# Editing a minibinder against a peptidyl-prolyl isomerase

The target was a peptidyl-prolyl cis-trans isomerase from Planctomycetota.

Target sequence: MTKFLLFTLMFCLVSMVSPDNTSAEDEKPILKPGPADSQEKEAPGSIDEDASAEFKKTESGLKYRILRKSDKAKPKATDKVQVHYKGWLDNKTIFDSSYRRGQKIAFPLNRVIPGWTEGMQLVGEGGMIELEIPSKIGYGPRGAPPTIPGNATLHFIVELFEIQ

Starting binder sequence: QNLEDFDWLKVQLEVLENPESYDALIMRAVFDNPPLENYSLEEIEEVKEKILDQFEELIDEGDEDERDFFEQVKEQFEKAYEERKEKEEEQ

Modelled complex:
Amino acid sequence: MTKFLLFTLMFCLVSMVSPDNTSAEDEKPILKPGPADSQEKEAPGSIDEDASAEFKKTESGLKYRILRKSDKAKPKATDKVQVHYKGWLDNKTIFDSSYRRGQKIAFPLNRVIPGWTEGMQLVGEGGMIELEIPSKIGYGPRGAPPTIPGNATLHFIVELFEIQ
Amino acid sequence: QNLEDFDWLKVQLEVLENPESYDALIMRAVFDNPPLENYSLEEIEEVKEKILDQFEELIDEGDEDERDFFEQVKEQFEKAYEERKEKEEEQ
Repeated sequence: MTKFLLFTLMFCLVSMVSPDNTSAEDEKPILKPGPADSQEKEAPGSIDEDASAEFKKTESGLKYRILRKSDKAKPKATDKVQVHYKGWLDNKTIFDSSYRRGQKIAFPLNRVIPGWTEGMQLVGEGGMIELEIPSKIGYGPRGAPPTIPGNATLHFIVELFEIQ
Repeated sequence: QNLEDFDWLKVQLEVLENPESYDALIMRAVFDNPPLENYSLEEIEEVKEKILDQFEELIDEGDEDERDFFEQVKEQFEKAYEERKEKEEEQ
């Protein structure tokens, strides 16, 4: 009786444990804060280890993912925000970066592209967000030469340091 | 992109002369790290006073947030120009 119960308990415990293939989940892909850039004077901050690699999509067509979560206040569309940011095109060309300057930059959210105005309201103060902005809520078919070609999808990471 | 196909100095003037056509992100991108080494000091000085005058107009006409923003962008332009001028004088 006692030997039979011990074998049954051990067999049930082994049967309840997933195969070692589930430990492959411990080697999650490491998210990166945009393309590598050797010209950065200041490195982008940390990304949460459990940050989702999947993008969410809003009704405007904005795609985003939270790279570092914050429970602090989120900006409103009329706020001024102090940020670090990096912007790039589909071909990975970096068209602007505050990290290259080593200086945080303040932006009024009512004077930026619609995708930024919306996107910055999705992240709390102290957080980091990645944005994928289709051209209709970016610079449209005209672009903004010389830096942004027409019909460009824009990619950003933005670290929100302060709502001013 | 090939800078010989593009005139950064003319773009800097254009964005300041048409502030409703360009957002704050483009204004930062155009002024924060211009490739001034690709231009002679003479070429830069031909447009510098027009650029500074346009900044002063936007600052004078802006509300508090616009004034703060344009003052930051103007300061970056002045810094980039002085650094370019210092390099010329060290040669």

Every structure and every shift in binding described here came from computation, with nothing measured at the bench.

## 1. L25Y

The L25Y mutant was predicted to bind far worse than the start. L25, in the binder's second helix, had nestled among the target's F107, V112, I113 and W116. With tyrosine there, the binder could not be placed reliably, which suggested that a bulky ring with a polar tip fitted this hydrophobic pocket poorly.

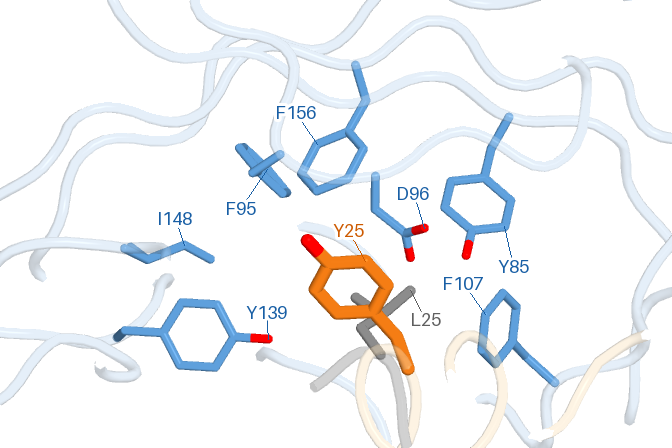
L25Y near target Y85, F107 and Y139, with the old side chain in gray, the new one in orange and target residues in blue. Each close-up shows one of several predicted models, with close polar atoms joined by dashes; the text follows the consensus of the predictions, so the two can differ.

## 2. D32M

With D32M, the modelled interaction got weaker. D32, further along helix 2, had formed a salt bridge with target R101, which uncharged methionine could not do. The mutant's position was uncertain, but losing that attraction with no evident replacement was a plausible cause.

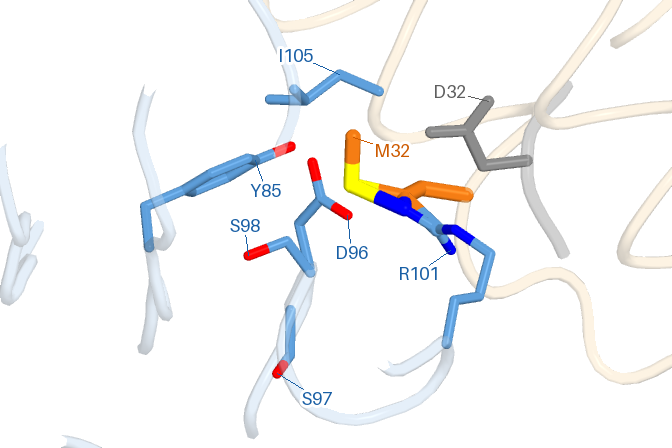
D32M beside target D96, S97 and R101.

## 3. D23I

D23I ranked lower than the start. From the loop before helix 2, D23 had touched target V112 and hydrogen-bonded to target Y139 and the backbone of I113. The mutant gave no dependable complex, perhaps because a hydrocarbon side chain could accept no hydrogen bonds.

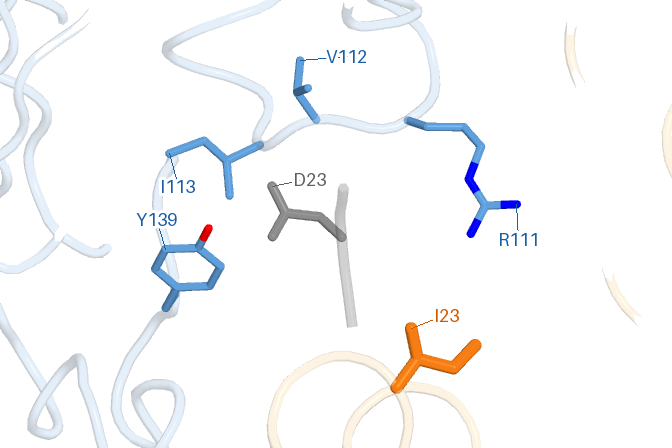
D23I laid onto the earlier design's pose, near target V112, I113 and Y139.

## 4. A24P

A24P was predicted to be highly advantageous, and this mutant became the working design. At the start of helix 2, proline kept alanine's packing against target F107 and R111 but gave up the backbone hydrogen bond to R111. Its rigid ring, often well suited to a helix's first turn, may have steadied this segment.

Nearby contacts shifted too. Binder A29 reached target T147, binder D32 met target D96, and binder R28 moved its packing from target I105 to R101. Binder D23 let go of target V112 and I113.

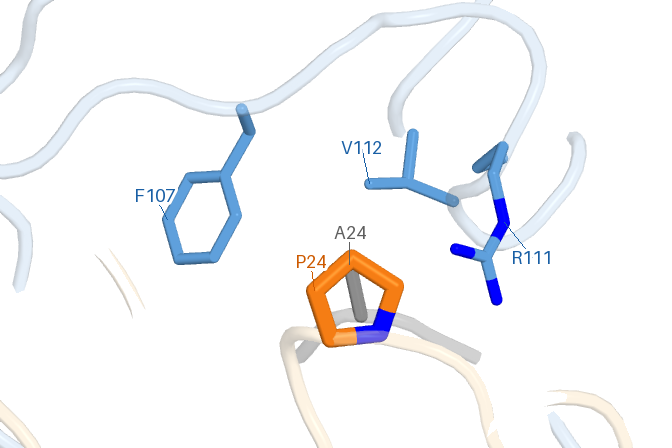
A24P with target F107, R111 and V112.

## 5. I26E

I26E made the modelled interaction much weaker than that of the working design. In helix 2, I26 had rested against target Y139 and A144. Glutamate put a charge in place of that nonpolar side chain, but without a trustworthy structure, the contacts could not explain its cost in this background.

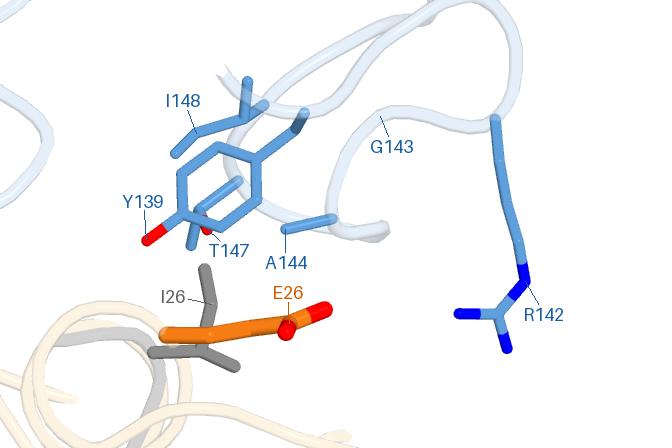
I26E near target Y139, A144 and I148.

## 6. D32N

The D32N mutant ranked far lower. In the working design, D32 formed salt bridges with target R100 and R101 while sitting close to the like-charged target D96. Asparagine removed that repulsion and hydrogen-bonded to D96 and R101. With no added packing of its own, it apparently could not make up for the lost salt bridges.

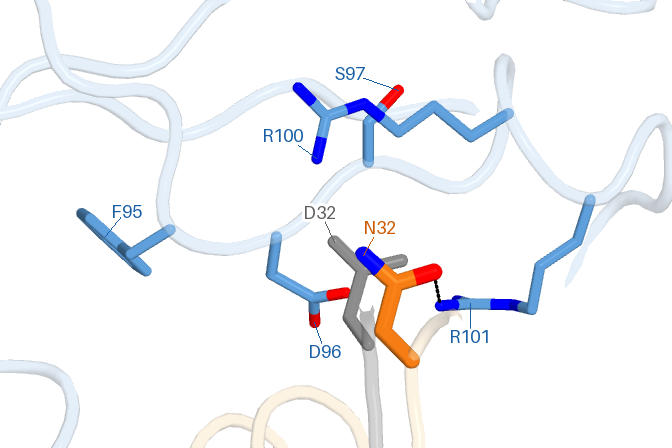
D32N among target D96, R100 and R101.

## 7. L25F+I26V

Together, L25F+I26V were predicted to be very harmful. F25 kept leucine's contacts with target F107, V112 and W116 and added Y85 and F156, while V26 still touched target Y139 and A144. However, binder P24, R28 and A29 lost their packing against target R111, F107 and D96, respectively. The larger ring may have nudged the helix out of place, though neither edit was tested alone.

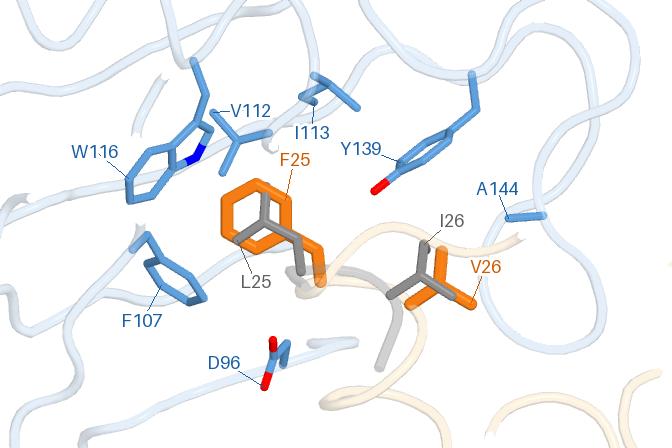
L25F+I26V with target F107, W116, Y139 and A144.

## 8. E20H+L25K

Predicted binding was much worse with E20H+L25K. The binder's loop residue E20 had only grazed target R111, whereas L25 had sat against target F107, V112 and W116. No convincing complex emerged. Putting lysine's charge into that oily pocket was the likelier problem, but the pair's effects could not be separated.

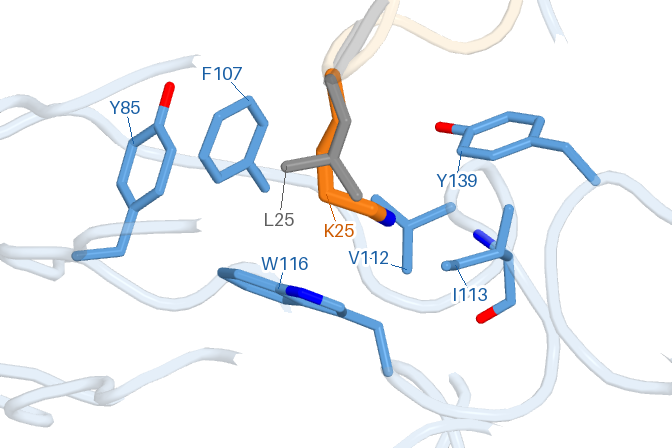
L25K laid onto the earlier design's pose, near target F107, V112 and W116.

## 9. D32Y

D32Y strengthened the modelled interaction and joined A24P in the working design. Tyrosine gave up the salt bridges to target R100 and R101, but it lay across target I94, F95, D96, S97 and R100 and hydrogen-bonded to R100. Binder L25 and R28 also gained contact with target Y85. Broad aromatic packing seemed to repay the lost charge in a way that methionine and asparagine had not.

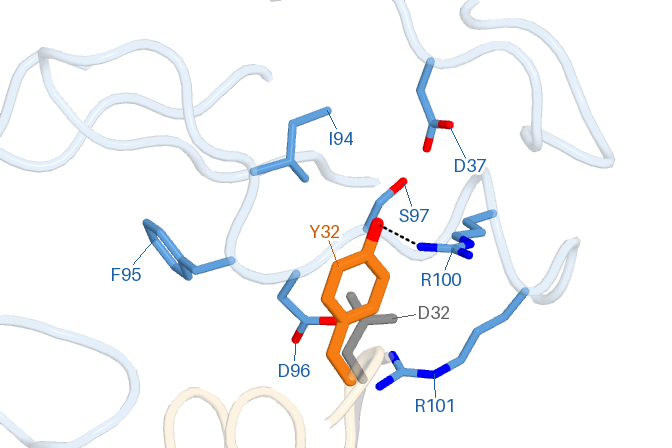
D32Y alongside target I94, F95, D96, S97 and R100.

## 10. N33Y

N33Y was predicted to be severely damaging. N33, in the loop after helix 2, had made only glancing contact with target R100, so there was little to lose directly. A second large ring beside binder Y32 may have crowded the site or disturbed the loop, but the mutant's placement was too uncertain to tell.

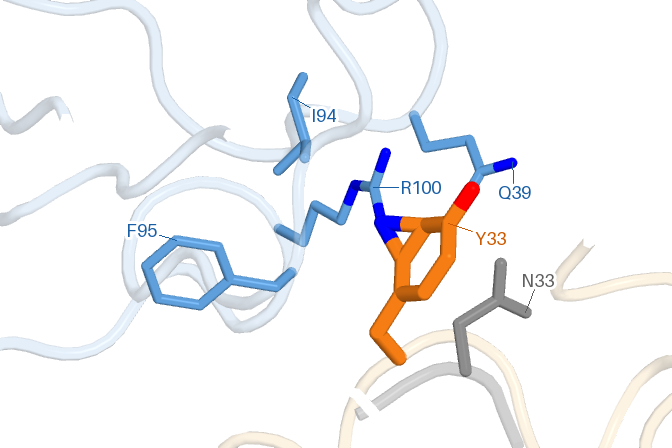
N33Y near target I94, F95 and R100.

## 11. E4L

E4L ranked far below the working design. Neither glutamate nor leucine made a consistent target contact from this spot in the binder's N-terminal loop. Elsewhere, binder P24, F69 and Q72 lost their packing against target R111, I105 and Q103, respectively. The contacts did not explain how the edit produced those losses.

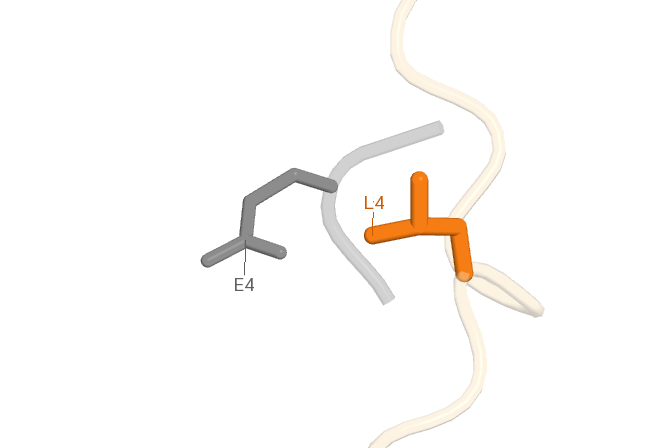
E4L with the old binder laid onto the new pose and no target residue close enough to draw.

## 12. R28K

The modelled interaction became far weaker with R28K. From helix 2, R28 had hydrogen-bonded to target Y85 and leaned on target I105 and F107. Lysine preserved the positive charge, yet the mutant found no clear binding position. Arginine's flat, branched tip probably offered a reach and bonding geometry that lysine lacked.

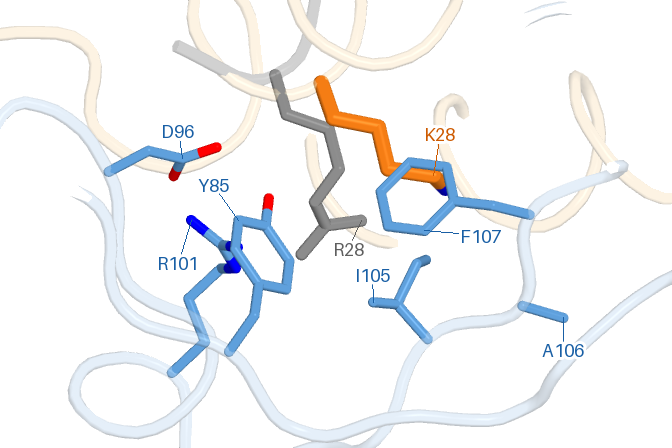
R28K among target Y85, D96, I105 and F107.

## 13. D23N

The D23N mutant was predicted to bind much worse. Binder D23 had packed against target Y139 and hydrogen-bonded to it. Although asparagine was nearly the same size, it yielded no reliable complex. Taken with D23I, this suggested that the loop needed the negatively charged carboxylate, a stronger hydrogen-bond acceptor than an amide.

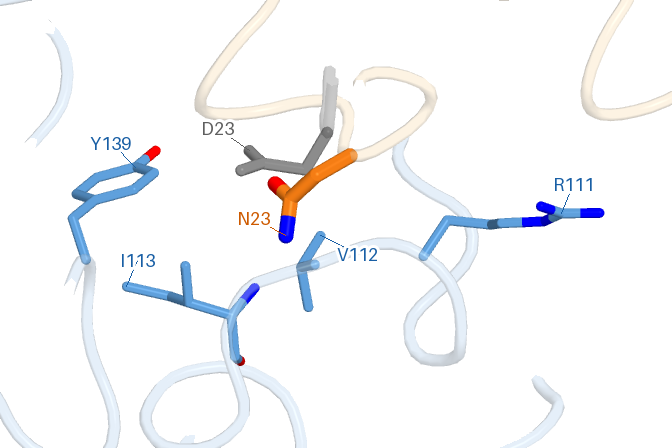
D23N beside target R111, I113 and Y139.

## 14. P24Q+Y32V

P24Q+Y32V ranked lower than the working design. P24 had held one end of helix 2 against target F107 and R111, and Y32 had held the other against the target stretch from I94 to S97, plus R100. Neither replacement kept a lasting contact, and the binder adopted a different pose. Losing proline's rigidity, tyrosine's broad face or both could have been responsible.

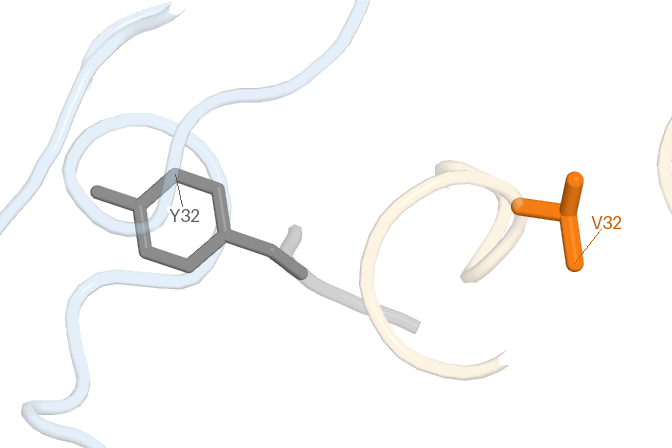
Y32V with the old binder laid onto the new pose and no target residue near enough to show.

## 15. A29V

A29V was predicted to be very harmful. In helix 2, the small methyl group of A29 had touched target T147. The valine mutant could not be positioned with confidence. Its branched side chain may have been too bulky for the gap, and valine's lower preference for helices may have added to the cost.

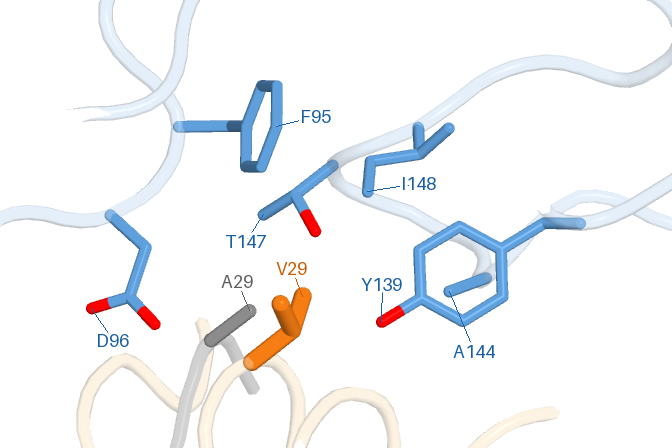
A29V near target D96, T147 and I148.

## 16. L25V

L25V sharply weakened the modelled interaction and left the binding position unresolved. Binder L25 had reached target Y85, F107, V112 and W116, and valine was probably too short to do the same. With larger, smaller and charged replacements all faring badly, alone or in pairs, the pocket appeared to favor leucine's shape as well as its hydrophobicity.

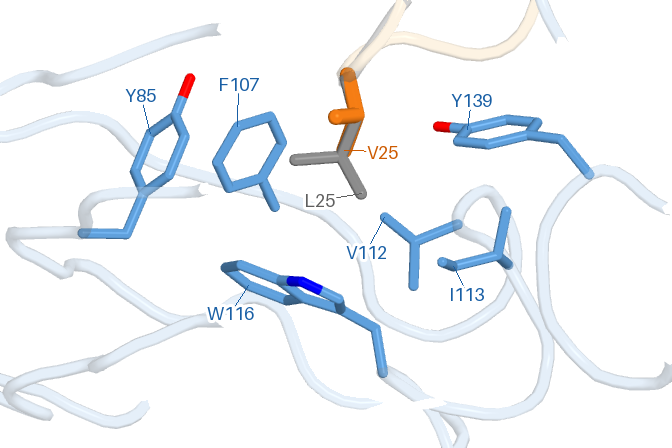
L25V with target Y85, F107, V112 and W116.

## 17. F6Y+I26E

The F6Y+I26E mutant was predicted to bind better, and both edits entered the working design. In the N-terminal loop, F6 had lacked a stable contact in the previous working design, whereas Y6 settled against target P145 and P146. E26 retained isoleucine's packing against target Y139 and A144 and added a backbone hydrogen bond to Y139. Binder Q1 also reached target P149, and binder R28 gained packing against target Y85 and D96.

I26E alone had ranked far lower in mutant 5. Aromatic rings often pair well with prolines, so Y6 may have made the difference. However, D32Y had also arrived in the meantime, and F6Y was never tested alone, so no single edit could take the credit.

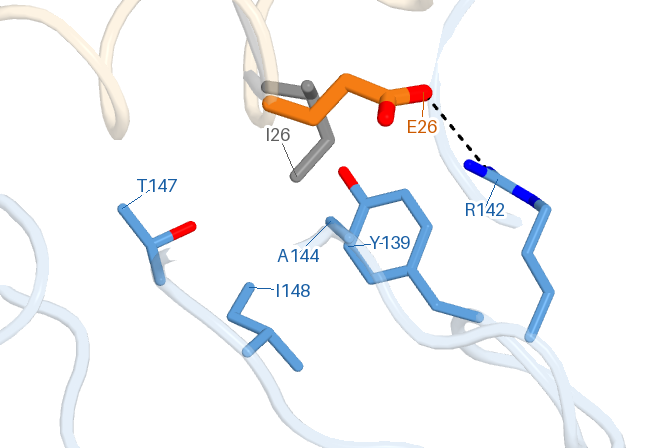
I26E beside target Y139, R142 and A144.

## 18. Y32Q

Y32Q ranked much lower and was not kept. Y32 had covered target I94, F95, D96, S97 and R100 and hydrogen-bonded to target D37. Glutamine packed only against D96 and hydrogen-bonded to target R101, while binder R28 lost its hold on target Y85 and its packing against D96. As with asparagine, a neutral amide seemed to offer too little here.

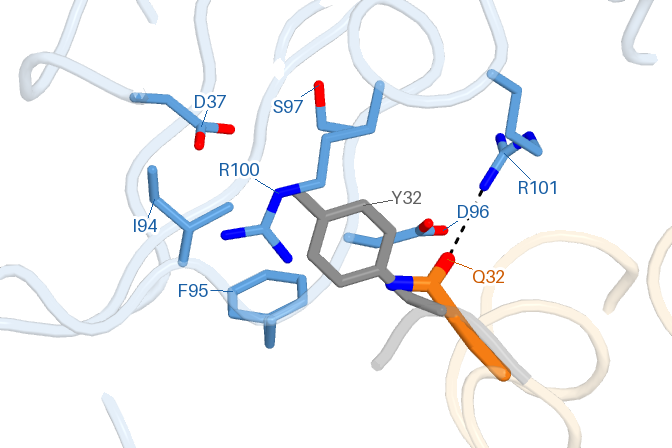
Y32Q among target D37, F95, D96, R100 and R101.

## The final design and what this target favors

The best design was mutant 17, which carried F6Y+A24P+I26E+D32Y. It was predicted to bind far better than the start, with a confidently modelled interface.

Final binder sequence: QNLEDYDWLKVQLEVLENPESYDPLEMRAVFYNPPLENYSLEEIEEVKEKILDQFEELIDEGDEDERDFFEQVKEQFEKAYEERKEKEEEQ

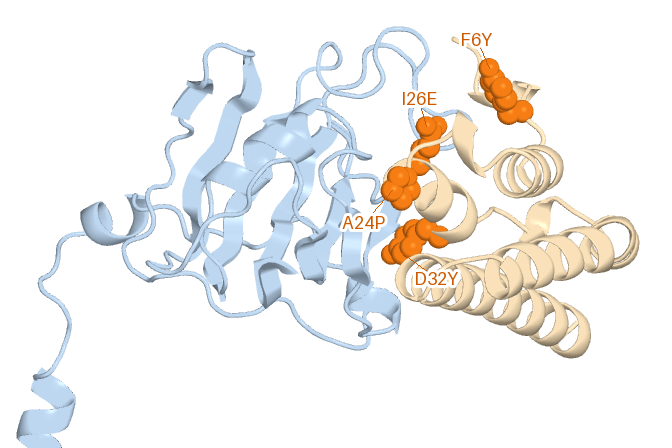
The final complex, with the target in pale blue, the binder in pale orange and side chains that differ from the start as orange spheres.

The predictions favored an interface built around binder helix 2 and the loop leading into it. They preferred aspartate at 23 to hydrogen-bond with target Y139, proline at 24 against target F107 and R111, and leucine at 25 in the pocket lined by target Y85, F107, V112, I113 and W116. Further along, they favored arginine at 28 to engage target Y85 and D96, a small alanine at 29 beside target T147, and tyrosine at 32 across target I94 to S97 and R100.

Around that core, the binder's N-terminal region met target P145, P146 and P149. Helix 4 added packing from F69 and salt bridges from D65 and E83 to target K80 and R100, though no edit tested those positions. Tyrosine at 6 and glutamate at 26 were favored as a pair, in a binder that already had Y32.

The predictions argued against resizing or charging binder L25, removing the charge of D23, adding bulk at 29 or 33, and placing methionine or a neutral amide at 32. They also counselled caution with edits that looked safe, since both the conservative R28K and the off-interface E4L greatly weakened modelled binding.